An arginine on a helix of the target, an EthD domain-containing protein from Sphingomonadales, offered a positive charge amid prolines, leucines and acidic residues. An 89-residue minibinder faced this site with a β-sheet. All structures, and every gain, loss or tie described here, were computed rather than measured.

Target: MTVALVVCIKRRSGLSGQEFARYWREVHAPLIRDCGGFNRHLVSYTQYHLVEQDSPVARMFGVSGDYDGIAVLEFRSVTEMQQAFAEPAYLEHVRPDEPNFVDLEHGLCFITEPNKVI

Starting binder: MKKKIRVYVNVFIPKKGGKVRVYIDVKRGSRVEAFSGEFDADDKEEREKVKEKIRKAVKNEEAAEKIFKALEEVAKEGKKKTLKIEFEE

Predicted complex (target, then binder):
């Protein structure tokens, strides 16, 4: 059984949506990919980037909040997740980059159990 | 028995002309505790409140003083600073 950390991200003030998406894809993602001390704990890391800002489909579900993306990090257990975020490699190389593009005060974070229906 | 404590510090000004923002992660063994704060560079009372919170979070005078120096440098120069501080308890 795995756990998924689901993070709804608001971009840092002063960035456009395009600047945020580019930074996340091109600067931050390589830091995670290259951080073996952190990523060895991961089953997966998936970035969900916005495709459509004003969608009739989204309005069917009662849109709440202005989030700029969703990160989903899957771990083998809650314990493995906790170990990952305590890794010196993460704290030294990945964590300091987060404030460059993320508003760390206004995100949402969920620790979940995936259930793949299809 | 002595435990190695690591403090990771990130200090910057998110908006030009705005408040100084500090993020601190204190690793004690397998546990990490996060602290953040902000202050206007021209507001001495607000600054001292953030410094006191840092002292309580870090619980080491030498480490706290290194962080305080970084706060002053960012407030003056506007350049982001990151620190890694280690000590034993």
């Amino acid at each position: 059984m795995t756990v998924a950390l689901v993070v709804c991200i608001k971009r840092r003030s002063g960035l456009s949506g395009q600047e945020f998406a580019r930074y996340w894809r091109e600067v931050h993602a390589p830091l995670i990919r290259d951080c073996g001390g952190f990523n060895r704990h991961l089953v997966s890391y998936t970035q969900y980037h916005l495709v459509e800002q004003d969608s009739p489909v989204a309005r069917m579900f009662g849109v709440s909040g202005d989030y700029d993306g969703i990160a989903v990090l899957e771990f083998r257990s809650v314990t493995e997740m906790q170990q990952a975020f305590a890794e010196p490699a993460y704290l030294e190389h990945v964590r300091p980059d987060e404030p460059n593009f993320v508003d760390l005060e206004h995100g949402l974070c969920f620790i979940t159990e995936p259930n793949k229906v299809i | 028995m002595k435990k190695k404590i690591r403090v990771y510090v990130n200090v910057f000004i998110p908006k030009k002309g705005g408040k100084v923002r500090v993020y601190i992660d204190v690793k004690r063994g397998s546990r990490v505790e996060a602290f953040s704060g902000e202050f206007d560079a021209d507001d001495k009372e607000e600054r001292e409140k953030v410094k006191e919170k840092i002292r309580k979070a870090v619980k080491n005078e030498e480490a706290a003083e290194k962080i305080f120096k970084a706060l002053e440098e960012v407030a003056k120069e506007g350049k982001k600073k990151t620190l890694k501080i280690e000590f034993e308890e």

The arginine, target R95, formed a salt bridge with binder D25. On one side, binder Y8, K27, V32 and K84 covered target A86, P88, L91 and E92. On the other, binder F12, R21 and Y23 met target P99, L104 and E105. Mutations were always in the binder, and each round was compared with the reference, the best design so far.

## Round 1: positions 12, 30 and 32

Introducing F12M/S30N/V32A sharply lowered predicted affinity. F12 had rested on target P99, while V32 and, faintly, S30 met target A86. The variant could not be placed reliably. Losing a ring and shortening the valine may have weakened both ends of the interface.

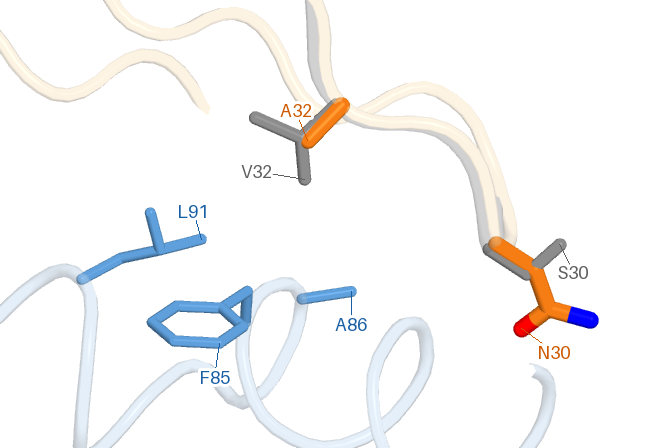
V32A and S30N overlaid on the reference pose near target F85, A86 and L91, with old side chains gray, new ones orange and target residues blue. These views use one predicted model apiece and draw its polar contacts as dashes; a bond that most other predictions lack is treated as absent in the text.

## Round 2: positions 8 and 23

The model said Y8W/Y23H weakened the interface. W8 kept the tyrosine's contacts with target L91 and E92 and added P88. H23 still met target L104 but lost P99 and the hydrogen bond to E105. The smaller, more polar histidine was a plausible cause, though it was not tested alone.

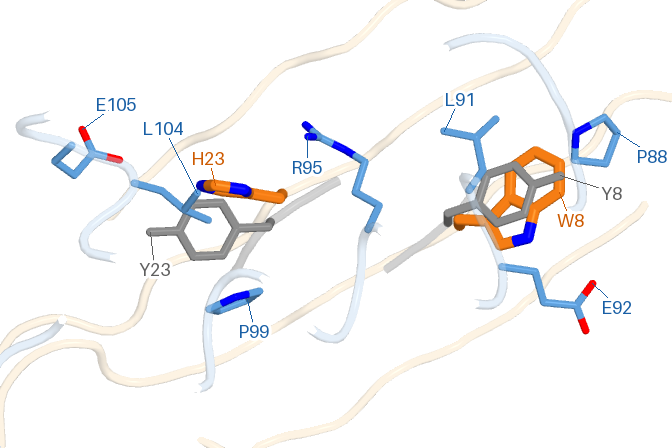
Y8W and Y23H with target P88, L91, E92, R95, P99, L104 and E105.

## Round 3: positions 12, 25 and 80

The F12L/D25I/K80A variant showed much poorer predicted binding, with no trustworthy pose. Isoleucine could not replace D25's salt bridge to target R95, nor alanine K80's hydrogen bonds to target N100 and the P96 backbone. The ring against target P99 was gone too.

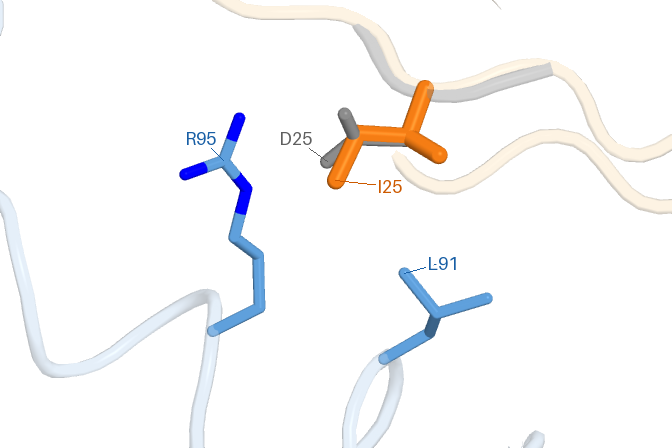
D25I overlaid on the reference pose beside target L91 and R95.

## Round 4: positions 8, 27 and 80

Y8N/K27W/K80L greatly reduced predicted affinity, and the binder's position became uncertain. Asparagine offered less surface than Y8 for target L91 and E92, tryptophan added bulk where K27 met target A86 and P88, and leucine lacked K80's hydrogen-bonding amine. Any of these might have contributed.

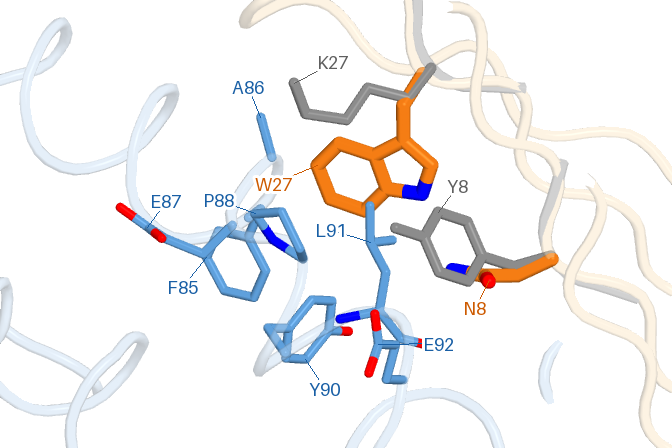
K27W and Y8N overlaid on the reference pose near target F85, A86, E87, P88, Y90, L91 and E92.

## Round 5: position 27

In the model, K27L left the interface about as strong as before. Leucine exchanged the lysine's contacts with target A86 and P88 for one with L91. This apparently even trade suggested that the charge mattered little here. The reference kept K27.

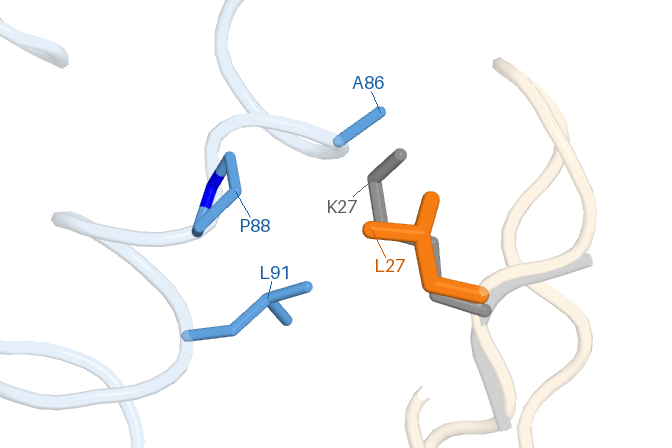
K27L with target A86, P88 and L91.

## Round 6: positions 25, 27 and 82

The D25L/K27I/T82V variant showed far poorer predicted binding and no dependable pose. T82 had only grazed target P96, and position 27 had already accepted a similar side chain. Suspicion therefore fell on L25, which might suit target L91 but could not balance the charge of R95.

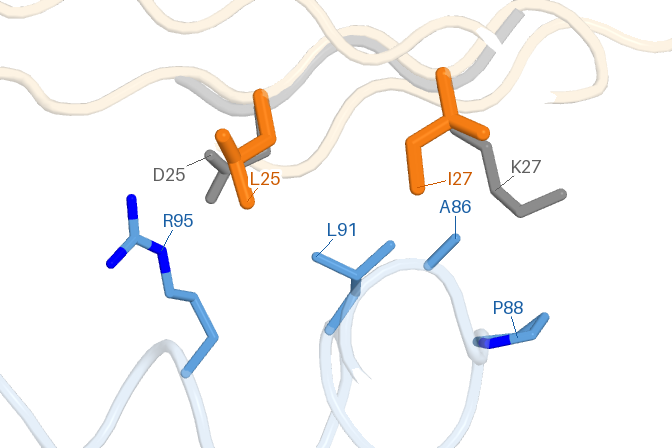
D25L and K27I overlaid on the reference pose near target A86, P88, L91 and R95.

## Round 7: positions 30 and 34

Introducing S30G/A34D cut predicted affinity steeply, leaving the complex ill-defined. S30 had only brushed target A86, and A34 target R95, so the old contacts explained little. An aspartate near an arginine can look attractive, but D25 already paired with it, and aspartate is poorly suited to β-strands.

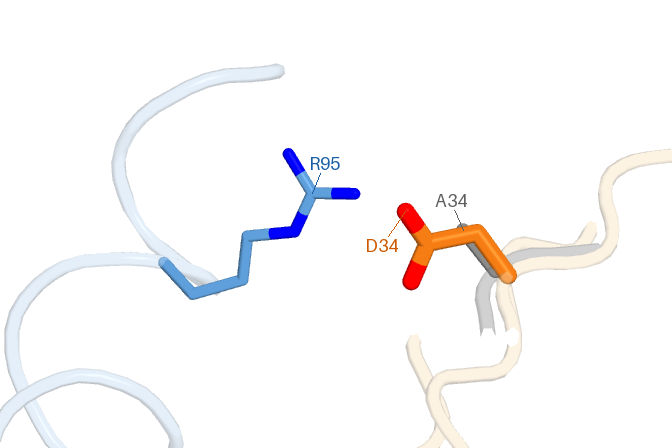
A34D overlaid on the reference pose beside target R95.

## Round 8: positions 8 and 14

The model said Y8E/P14W severely weakened the interface, and it found no convincing pose. Glutamate replaced the ring against target L91 and E92 with a charge that could repel E92. Tryptophan may also have reshaped the loop where P14's backbone hydrogen-bonded to target R12.

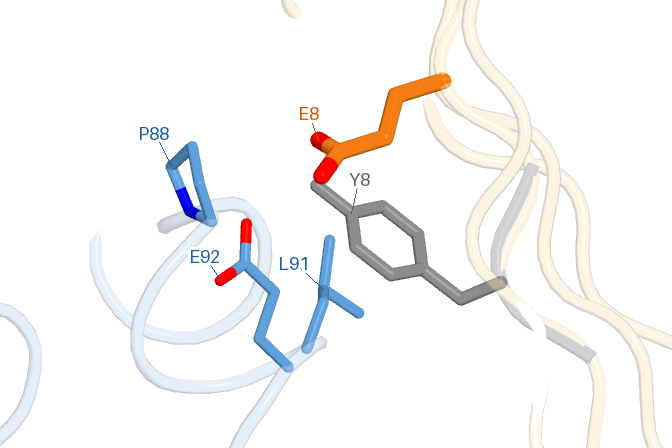
Y8E overlaid on the reference pose near target P88, L91 and E92.

## Round 9: positions 10, 30 and 80

The N10Q/S30A/K80Y variant showed much poorer predicted binding, without a settled pose. N10 and S30 had made only marginal contact with target P96 and A86. Tyrosine was unlikely to reproduce K80's bonds to target P96 and N100, and the longer Q10 may have crowded the same patch.

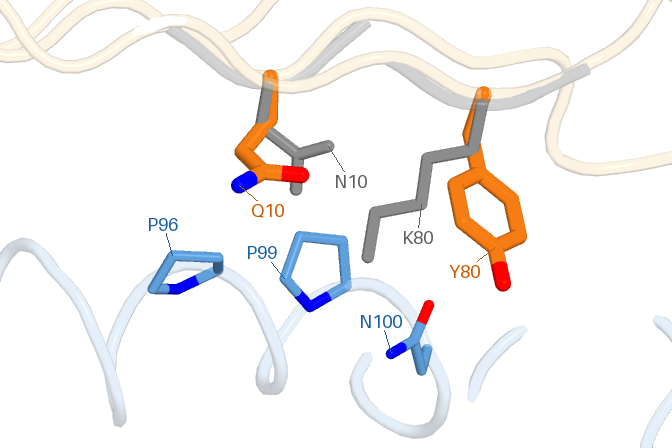
N10Q and K80Y overlaid on the reference pose near target P96, P99 and N100.

## Round 10: positions 23 and 30

Introducing Y23M/S30G raised predicted affinity, and this became the reference. M23 gave up the hydrogen bond to target E105 but kept P99 and L104 and reached R95. A flexible, nonpolar chain plausibly fitted this patch better. Binder E38 now lay near target E105, a like charge.

G30, like serine, only skimmed target A86. Its acceptance here pointed to A34D as the likelier problem in round 7.

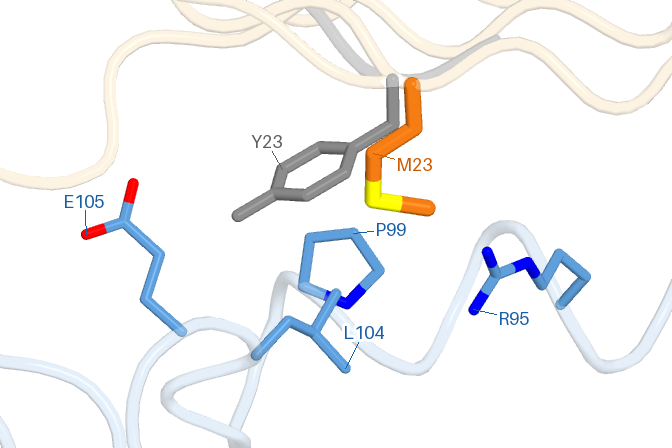
Y23M with target R95, P99, L104 and E105.

## Round 11: positions 12, 23 and 80

According to the model, F12L/M23D/K80V greatly weakened the interface, and no reliable pose emerged. Aspartate put a charge where M23 had nestled against target R95, P99 and L104, which could be costly to bury. The F12 ring and K80's hydrogen bonds were removed at the same time.

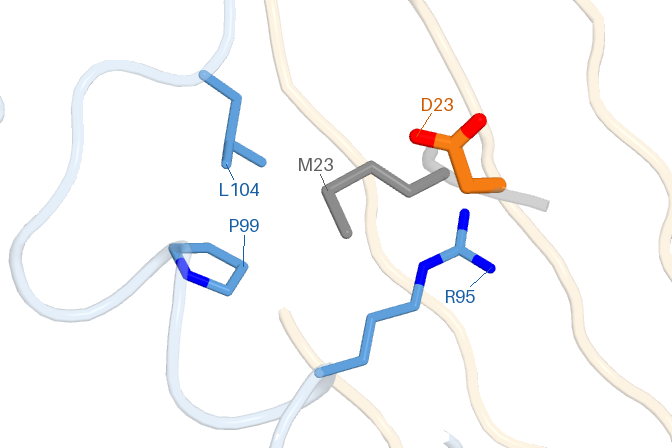
M23D with target R95, P99 and L104.

## Round 12: position 38

The E38A variant showed essentially unchanged predicted binding. Alanine removed the like charge near target E105 and made no lasting contact of its own. Any repulsion had apparently cost little, and the reference kept E38.

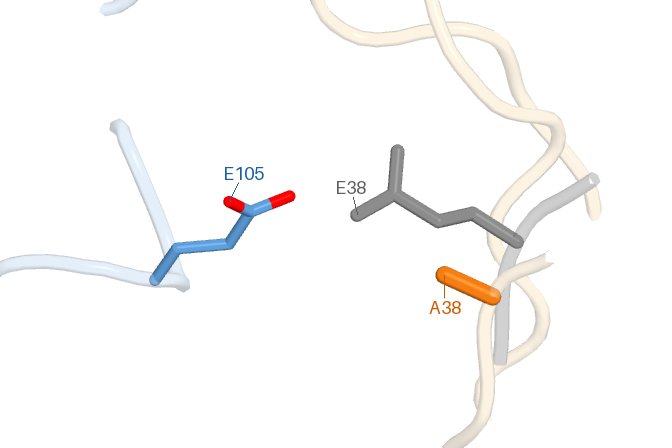
E38A with target E105.

## Round 13: position 12

Introducing F12Y increased predicted affinity, and it was carried forward. Both rings lay against target P99, a common pairing because proline's ring hydrogens interact favorably with an aromatic face. The hydroxyl gained no evident partner, so the contacts did not explain the improvement.

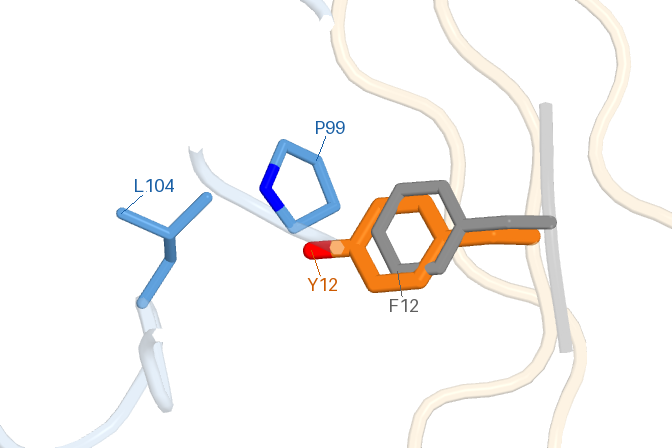
F12Y with target P99 and L104.

## Round 14: positions 8, 14 and 32

The model said Y8F/P14T/V32E badly weakened the interface, leaving the pose unresolved. F8 retained a ring for target L91 and E92, but E32 put a charge where valine had met the nonpolar target A86. Replacing P14, by now only grazing target S13, may also have loosened its loop.

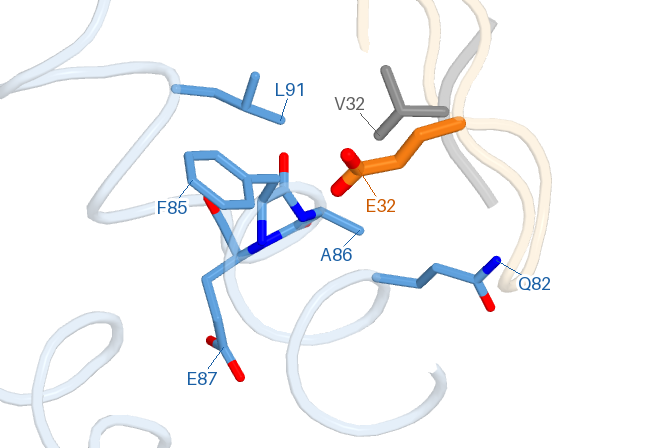
V32E overlaid on the reference pose near target Q82, F85, A86, E87 and L91.

## Round 15: positions 12 and 14

The Y12F/P14L variant showed far poorer predicted binding. F12 still lay on target P99, while L14 traded proline's faint contact with target S13 for one with E105. The loss seemed larger than undoing round 13 would explain, hinting that proline helped shape the loop.

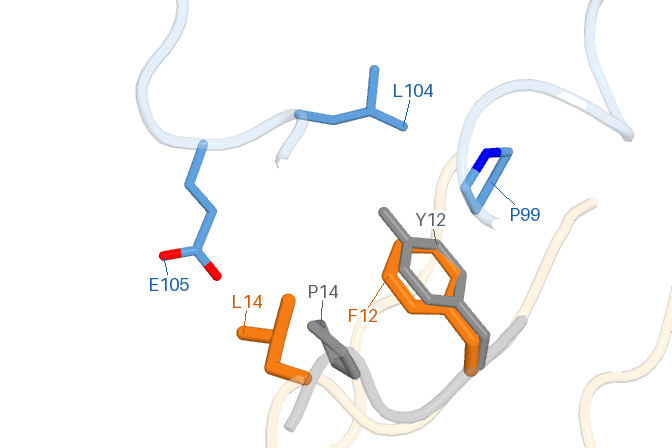
Y12F and P14L with target P99, L104 and E105.

## Round 16: positions 27, 32 and 38

Introducing K27F/V32F/E38N lowered predicted affinity. F27 kept target A86 and swapped P88 for L91, while F32 lost valine's contact with A86. N38 hydrogen-bonded to target E105, and binder R6 to the target A86 backbone. However, M23 lost target R95 and D25 lost its packing with target L91, suggesting that the new rings disturbed the central fit.

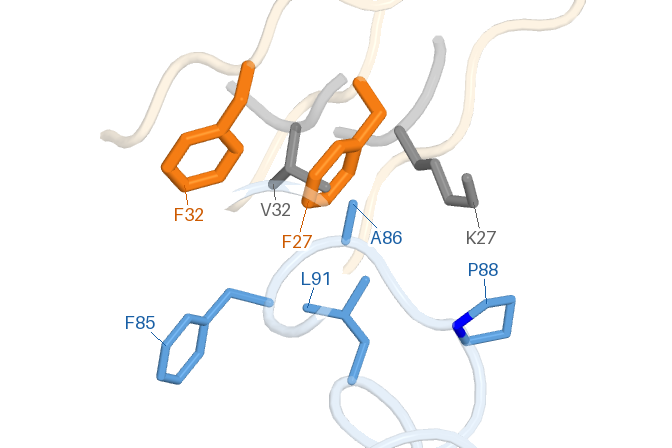
K27F and V32F with target F85, A86, P88 and L91.

## Round 17: positions 10, 16 and 38

The model said N10T/K16R/E38S strengthened the interface, and all were kept. N10 had come to rest against target P96, whereas T10 only brushed P96 and P99. Neither K16 nor R16 held a steady contact. S38 lightly touched target E105 without a like charge, and binder I13 gained a backbone hydrogen bond to target R12. Threonine's preference for strands may have helped, but no mutation was isolated.

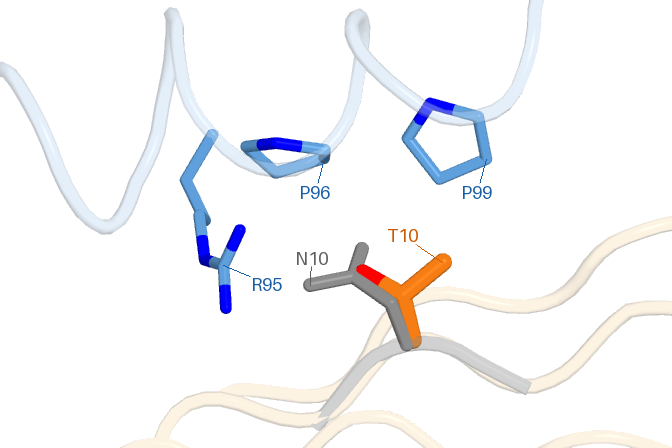
N10T with target R95, P96 and P99.

## Round 18: positions 25 and 27

The D25H/K27F variant showed much poorer predicted binding and could not be positioned with confidence. D25 had met target L91 and R95, and K27 target P88. Since a design with F27 still held a pose in round 16, losing the negative charge opposite R95 was the likelier cause.

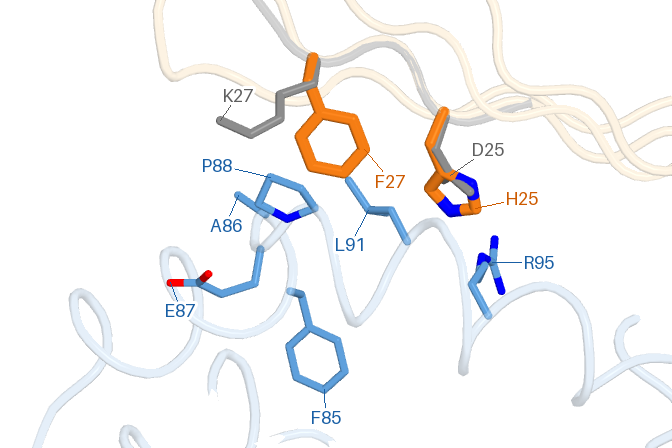
K27F and D25H overlaid on the reference pose near target F85, A86, E87, P88, L91 and R95.

## What the target wanted

The best design came from round 17 and carried N10T/F12Y/K16R/Y23M/S30G/E38S. Its predicted binding was far better than the starting binder's, and its interface was modelled with confidence.

Final binder: MKKKIRVYVTVYIPKRGGKVRVMIDVKRGGRVEAFSGSFDADDKEEREKVKEKIRKAVKNEEAAEKIFKALEEVAKEGKKKTLKIEFEE

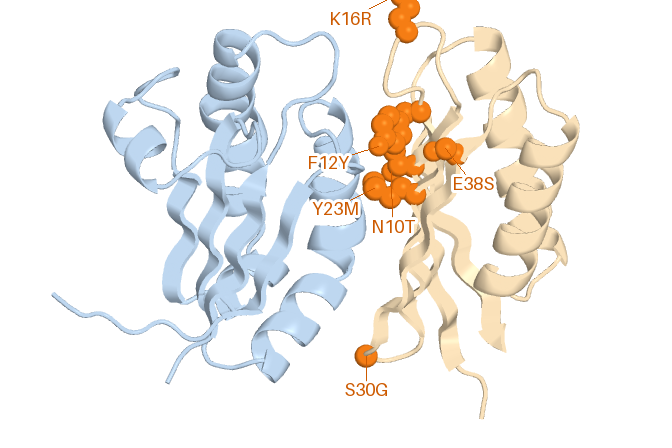
The whole final complex, with the target pale blue, the binder pale orange and side chains that differ from the start as orange spheres.

The predictions favored a nonpolar patch supported by matched charges. On the binder, that meant tyrosine at 12 against target P99, methionine at 23 across target R95, P99 and L104, a ring at 8 over target L91 and E92, and valine at 32 against target A86. Binder D25, R21 and K84 formed salt bridges with target R95, E105 and E92, respectively, although the latter two pairs were never tested. Binder K80 hydrogen-bonded to target P96 and N100, and the backbone of binder I13 and P14 to target R12.

Binder positions 27 and 38 had some latitude, accepting leucine and small neutral residues, respectively. The predictions disfavored replacing binder D25, K80 or P14, putting acids at 8, 23, 32 or 34, and placing rings at both 27 and 32. These cautions all came from combined mutations, so each was an inference.